Interviewer: The target is a MoaD/ThiS family protein from Euryarchaeota: MVKVKLFANFREIAGKKEIEIDAKDTEELLEKLAKIYPEFKKLYDYAILMVNGNIAKSNVKLKKDDTVAIFPPLSGG

The starting nanobody, numbered sequentially like the target, is: QVQLVESGGGSVQAGGSLRLSCAASGSVSRINLMGWFRQAPGKEREGVAALLRFSGDTYYANSVKGRFTVSLDNAKNTVYLQMNSLKPEDTALYYCAAVVVIRGGSPYDNIDVYWGQGTQVTVSA

A model of the two together, with the target as the first chain:
């Protein structure tokens, strides 16, 4: 299982700060999350991902016990 | 478009404290996330702490949680890393990073990442 840390608007939509999910890479992870929480897809256009503390600049392969943090786009405050 | 200048590195004994500063200039209004990364010799760069500029949400690596605090002075466009209870394993070159979201699309296609030159932190036993 990959641990997904949810921040700001993602956390508010999901009603929790973390979720565990199986995914082989970050593209699959985002697809699965959007199936559980359809409103996530609206935020993906400008989201920032970090995998094990590293900013993701392309699709990243995932393994069990990896941590993915997802940060939403600009919020007007 | 964004320039980052780090300062505050140095040598301390274990248990000591240091405060890193990173001043941002240029197109600073577009910065979405600022943070600190570090790289020890022979190791990959790892994220240490980050702050979402507009919400104030913070991220910390498990190895530093409770010891390090990231903060932002919006008036000075400066991010800080307060490092307390330092350990020899915290020895690394510390980099400031700023993430700018430039366009829509997939999450990784939509960002530019700006890096500082790094500031050395050395913690002796």
């Amino acid at each position: 299982m990959v641990k997904v840390k949810l921040f700001a608007n993602f956390r508010e939509i999901a009603g929790k700060k973390e979720i565990e999910i199986d995914a082989k890479d970050t593209e699959e992870l985002l697809e699965k999350l959007a199936k559980i929480y359809p409103e996530f897809k609206k935020l993906y256009d400008y989201a920032i991902l970090m995998v094990n503390g590293n900013i993701a600049k392309s699709n990243v392969k995932l393994k069990k016990d990896d941590t993915v943090a997802i940060f939403p786009p600009l919020s007007g405050g | 478009q964004v320039q980052l200048v780090e300062s505050g590195g140095g040598s301390v004994q274990a248990g000591g404290s240091l405060r890193l500063s990173c001043a941002a200039s240029g197109s600073v209004s577009r910065i979405n996330l600022m943070g600190w990364f570090r790289q020890a010799p022979g190791k990959e760069r790892e994220g240490v702490a980050a702050l979402l500029r507009f919400s104030g949400d913070t991220y910390y690596a498990n190895s530093v949680k409770g010891r390090f605090t990231v903060s932002l002075d919006n008036a000075k466009n400066t991010v800080y890393l307060q490092m307390n209870s330092l350990k020899p394993e915290d020895t690394a070159l510390y980099y400031c990073a700023a993430v700018v979201v430039i366009r829509g699309g997939s999450p990784y296609d939509n960002i530019d990442v700006y890096w500082g030159q790094g500031t050395q932190v050395t913690v002796s036993a």

Designer: All structures and binding effects here are computed predictions, not measurements.

Interviewer: Should I expect D109R in the binder to leave binding intact, or change it?

Designer: Leave it intact, by prediction. Neither Asp109 nor arginine holds a steady target contact, which may explain why reversing this CDR3 charge matters little. Its neighbors lose some hydrogen bonds, and the starting design remains the current lead.

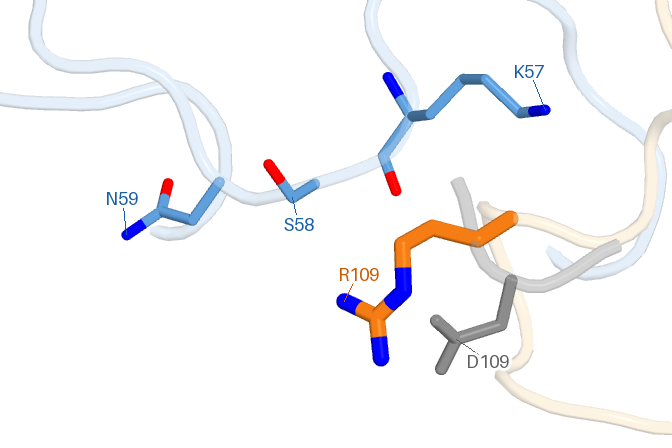
D109R near target Lys57, Ser58 and Asn59, with the old side chain gray, the new one orange and target residues blue. Throughout, dashed lines are the polar contacts of just the one model drawn; the text goes by what most predictions agree on, which may be fewer bonds.

Interviewer: If T58Y, Y59L and G105Y were made together, would binding suffer?

Designer: Yes, predicted binding would suffer, so they are dropped. The binder's Tyr59 lies against target Phe7, Met50, Ala69 and Phe71, Gly105 forms a backbone hydrogen bond with target Asp45, and Thr58 is peripheral. The variant has no reliable placement, and no single substitution can be blamed.

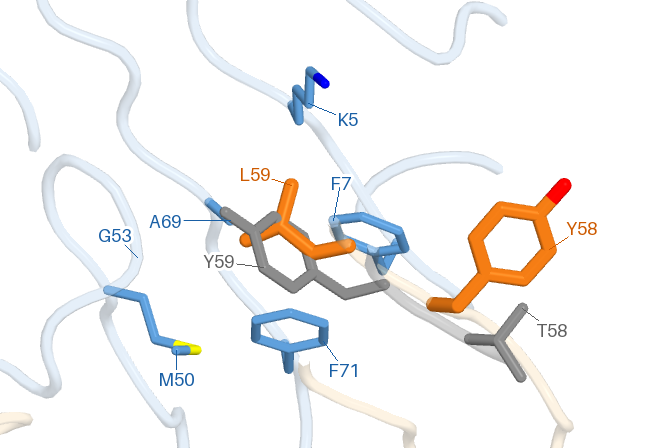
Y59L and T58Y, with target Phe7, Met50, Ala69 and Phe71.

Interviewer: Assess whether Y59W alone damages binding.

Designer: It doesn't; predicted binding improves. This CDR2 tryptophan keeps target Phe7, Met50 and Phe71, and trades Ala69 for Gly53. Its broader ring probably covers that hydrophobic patch more fully. This becomes the current lead.

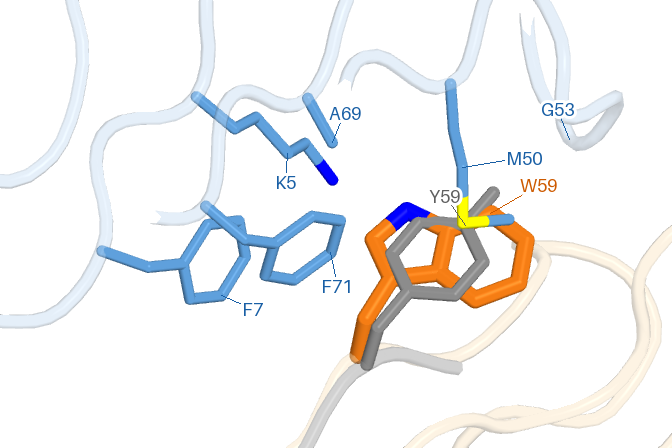
Y59W, with target Phe7, Met50, Gly53 and Phe71.

Interviewer: Does T58S cost us anything?

Designer: No cost; modelled binding holds. Threonine and serine both only graze target Phe7, so the lost methyl group seems to do little. The current lead stands.

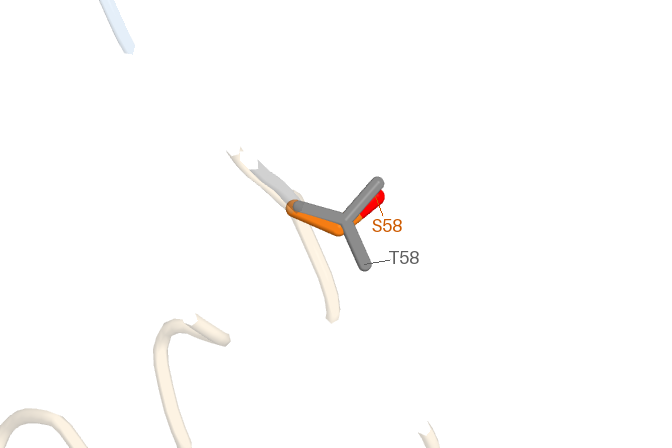
T58S, with no target residue near enough to draw.

Interviewer: Up, down, or flat: binding after F54L?

Designer: Flat, as computed, and it isn't kept. Leucine meets target Leu74 and Ser75 just as phenylalanine does, suggesting that this CDR2 contact needs no aromatic ring.

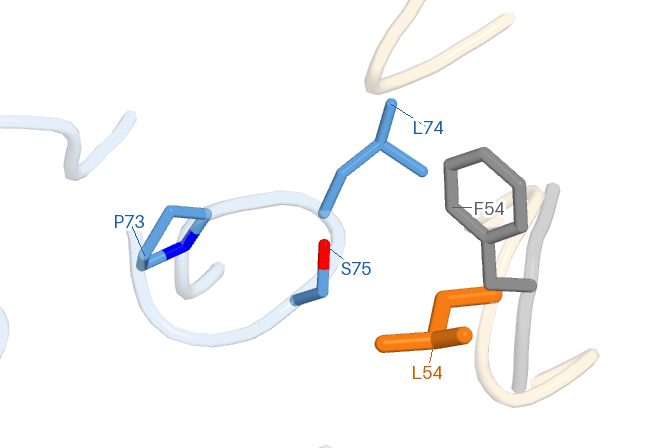
F54L, with target Pro73, Leu74 and Ser75.

Interviewer: Should I expect L33Q to preserve binding, or change it?

Designer: Change it, much for the worse, in the prediction. Leu33 in CDR1 rests against target Ile48 and Phe71, while the glutamine variant finds no dependable pose. A polar amide is probably costly to bury between those greasy side chains. Leucine stays.

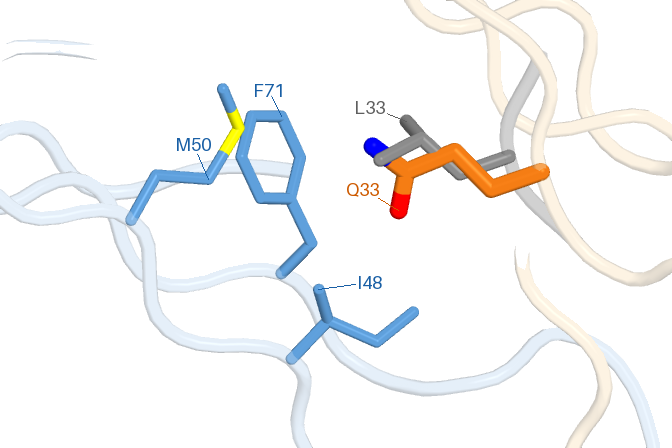
L33Q, with target Ile48, Met50 and Phe71.

Interviewer: If L33W were made, would binding suffer?

Designer: Yes, it is predicted to suffer. Tryptophan retains target Phe71 and reaches Met50 and Ile55, but gives up Ile48. I infer that shape matters here as well as hydrophobicity, so leucine stays again.

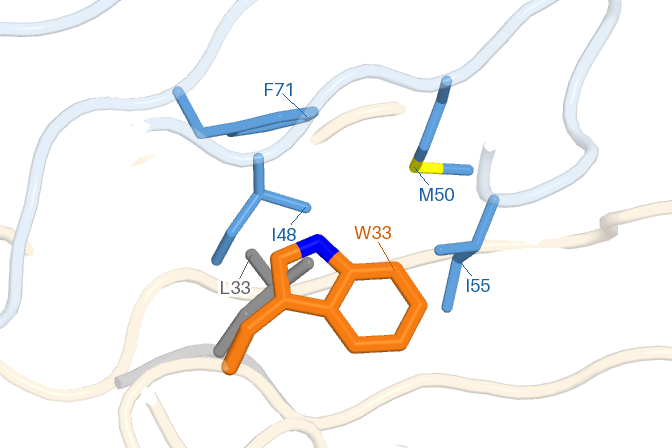
L33W, with target Ile48, Met50, Ile55 and Phe71.

Interviewer: Assess whether Y108W damages binding.

Designer: It doesn't; computed binding is stable. Tyr108 in CDR3 hydrogen-bonds to target Thr26 and lies along Ala56 through Asn59. Tryptophan loses that bond and Ala56 but leans on Thr26, Glu27, Leu30 and Leu49, apparently an even exchange. We keep tyrosine.

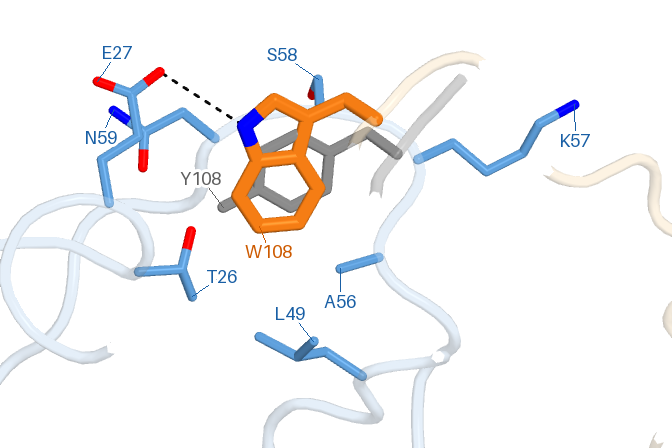
Y108W, with target Thr26, Glu27, Leu49 and Ala56 through Asn59.

Interviewer: Do D57E, V101P and Y108F together cost us anything?

Designer: No cost; predicted binding holds. The binder's Glu57 preserves aspartate's salt bridge to target Arg11 and hydrogen bond to the Ala8 backbone. Pro101 keeps target Tyr46 and swaps Ile48 for Leu74. Phe108, lacking a hydroxyl, loses the bond to target Thr26 but still touches it and adds Leu49. The current lead is unchanged.

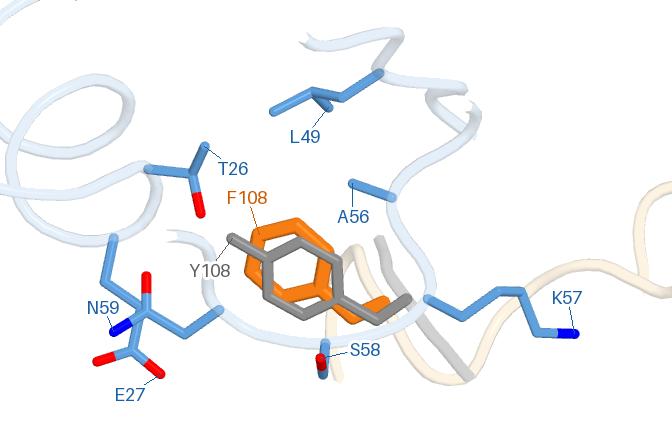
Y108F, with target Thr26, Glu27, Leu49 and Ala56 through Asn59.

Interviewer: Up, down, or flat: binding after V101P, D109R and D112E?

Designer: Up, by prediction, and all three enter the current lead. In CDR3, Pro101 keeps target Tyr46 but leaves Ile48, Arg109 now meets target Ser58, and residue 112 still has no steady partner. The binder's Tyr108 and Ile111 lose some contacts, so the gain isn't obvious from the interface. Proline might stiffen the loop, but this step isolates no cause.

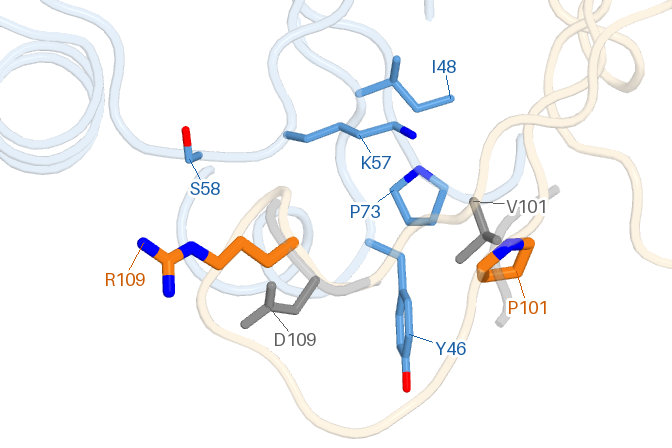
V101P and D109R, with target Tyr46, Ile48, Lys57 and Ser58.

Interviewer: Should I expect P107R to leave binding intact, or change it?

Designer: Change it, for the better, in the model. Pro107 only brushes target Tyr44. Arginine extends along the target helix at Glu27 and Leu30, forming a salt bridge with Glu27, and the binder's Tyr108 regains target Ala56 and Lys57. A long chain with a positive tip seems to suit this partly greasy, partly acidic spot. It joins the current lead.

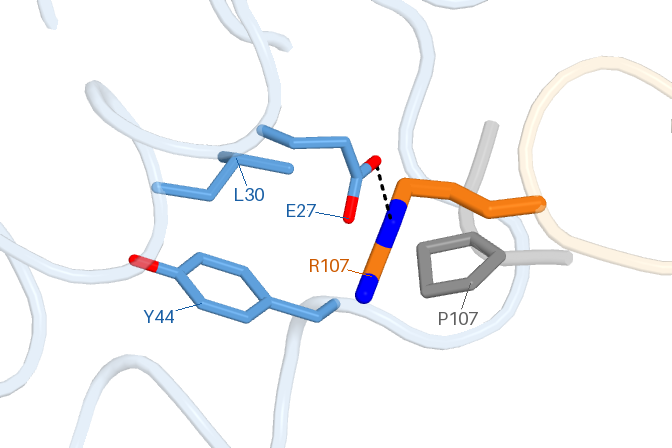
P107R, with target Glu27, Leu30 and Tyr44.

Interviewer: If N32Y, F54Y and T58M were made, would binding suffer?

Designer: Yes, predicted binding would suffer badly. Asn32 in CDR1 touches target Ile48 and Leu74 and hydrogen-bonds to the Pro72 backbone; tyrosine adds Pro73 but loses that bond. The binder's Tyr54 still meets target Leu74, and Met58 stays marginal. Elsewhere, contacts with target Ala8, Tyr46 and Ile48 are lost, despite new hydrogen bonds from CDR3. None of these substitutions is kept.

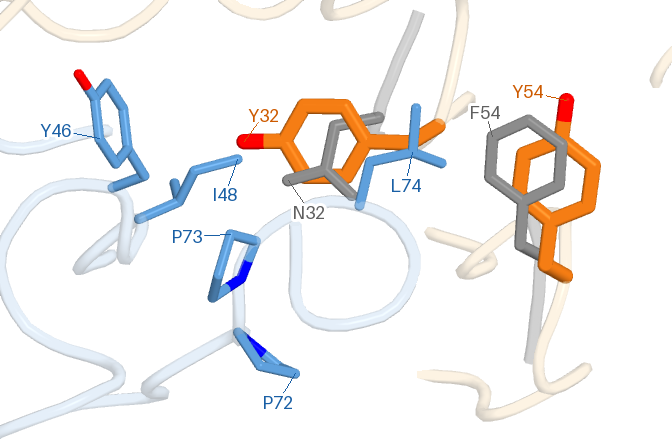
N32Y and F54Y, with target Ile48, Pro72, Pro73 and Leu74.

Interviewer: Assess whether R103S, I111P and E112D damage binding.

Designer: They do; modelled binding suffers, and they are set aside. The binder's Ser103 gains firmer contact with target Tyr46, and Asp112, like glutamate, has no steady partner. Pro111 abandons isoleucine's hold on target Tyr46 and Ile48, and the binder's Asn110 loses its hydrogen bond to target Asp45. Losing that hydrophobic cover is a plausible cause, though it isn't isolated.

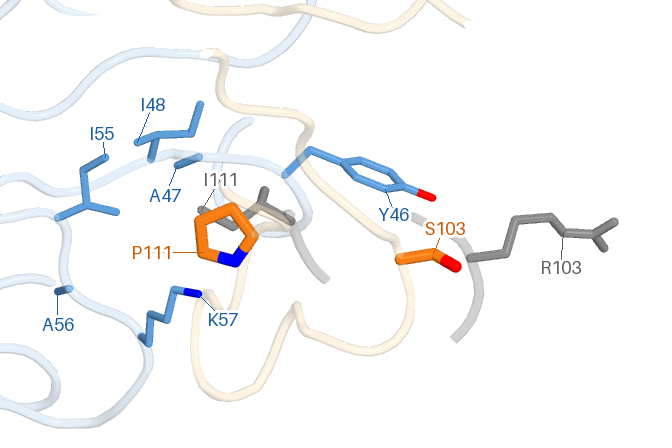
I111P and R103S, with target Tyr46, Ile48, Ile55 and Lys57.

Interviewer: Does N32Y by itself cost us anything?

Designer: Yes, a great deal of predicted binding, so it could account for the earlier combination's drop. The bond to the target's Pro72 backbone disappears again, and the binder's Asp57, Pro101 and Arg107 lose their packing against target Ala8, Tyr46 and Glu27, respectively. The bulky ring probably shifts the binder's seating. Asparagine stays.

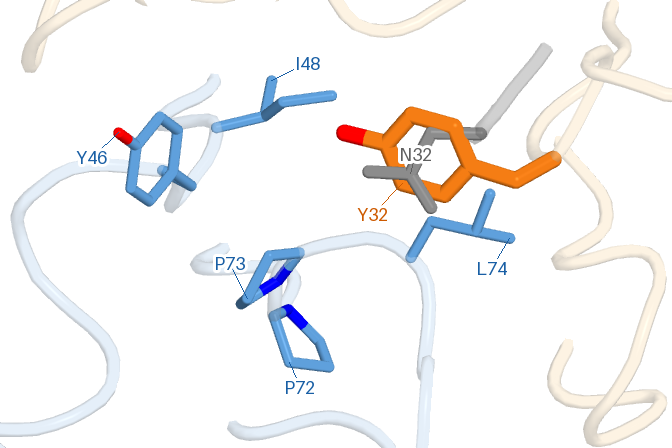
N32Y, with target Tyr46, Ile48, Pro72, Pro73 and Leu74.

Interviewer: Up, down, or flat: binding after L33F, L52V and Y108T?

Designer: Sharply down, as computed, so the current lead stands. The binder's Phe33 adds target Met50 to Ile48 and Phe71, and Val52 retains Phe71. Thr108 loses tyrosine's hydrogen bonds to target Thr26 and Glu27 and its contact along Ala56 through Asn59. The binder's Asn32 also loses its backbone partner. Removing the ring at 108 or crowding 33 could each contribute.

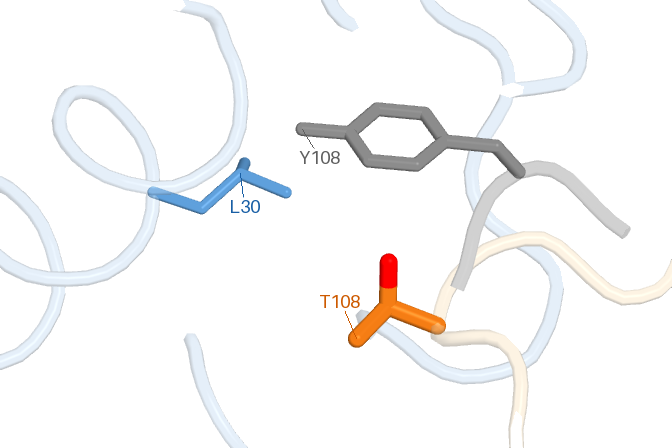
Y108T, with target Leu30 and the old binder laid onto the new pose.

Interviewer: Should I expect R30I, S55T and P101V to preserve binding, or change it?

Designer: Change it, much for the worse, by prediction, and none is kept. Binder positions 30 and 55 merely skim target Leu74 and Ala8, before and after. Val101 keeps target Tyr46 and trades Leu74 for Ile48, while the binder's Ile111 loses Ile48 and Arg107 loses packing against target Glu27. Proline may help organize CDR3, but these substitutions can't be separated.

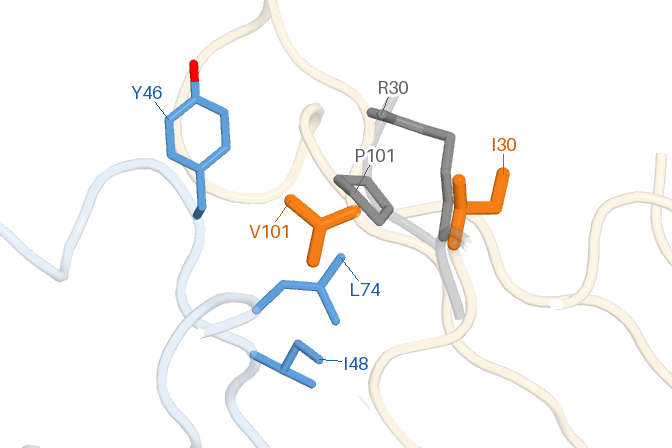
P101V and R30I, with target Tyr46, Ile48 and Leu74.

Interviewer: If I31L were made, would binding suffer?

Designer: No, it is expected to hold steady. Both similar side chains make only glancing contact with target Leu74, so the current lead keeps isoleucine.

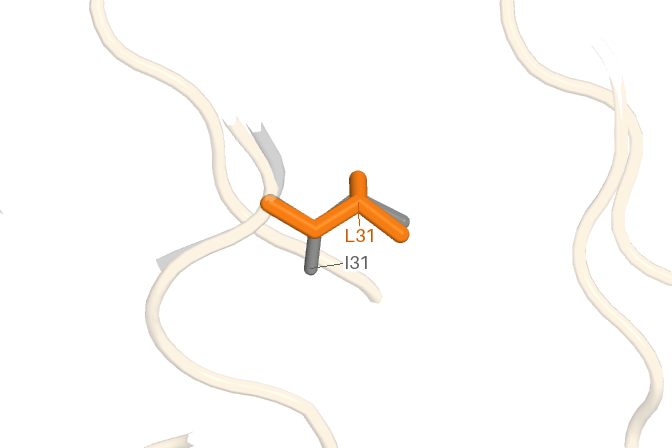
I31L, with no target residue near enough to draw.

Interviewer: Which design comes out best overall?

Designer: The one carrying Y59W, V101P, P107R, D109R and D112E. It is predicted to bind far better than the start, with a confidently modelled interface: QVQLVESGGGSVQAGGSLRLSCAASGSVSRINLMGWFRQAPGKEREGVAALLRFSGDTWYANSVKGRFTVSLDNAKNTVYLQMNSLKPEDTALYYCAAVVPIRGGSRYRNIEVYWGQGTQVTVSA

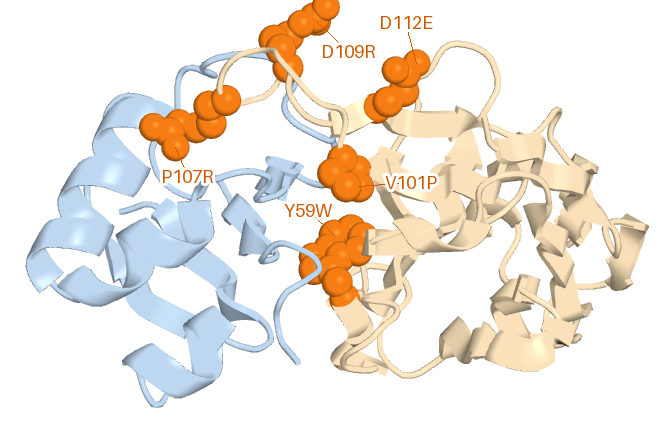
The whole final complex, target pale blue and binder pale orange, with side chains that differ from the start as orange spheres.

Interviewer: What does this target want from a binder?

Designer: The predictions favor well-fitted hydrophobic cover for the target's strands: tryptophan at binder position 59 over Phe7, Met50 and Phe71, leucine at 33 against Ile48 and Phe71, and probably isoleucine at 111 against Tyr46 and Ile48.

Around that core, they favor asparagine at 32 for the target's Pro72 backbone and arginine at 107 for target Glu27. An acid at 57 facing target Arg11 and an aromatic ring at 108 appear suitable too. Proline at 101 helps in the modelled combination but is never tested alone.

Conservative substitutions at binder positions 31, 54 and 58 make little predicted difference. The predictions argue against a bulky ring at 32, a polar or oversized side chain at 33 and, less certainly, a small residue at 108 or proline at 111.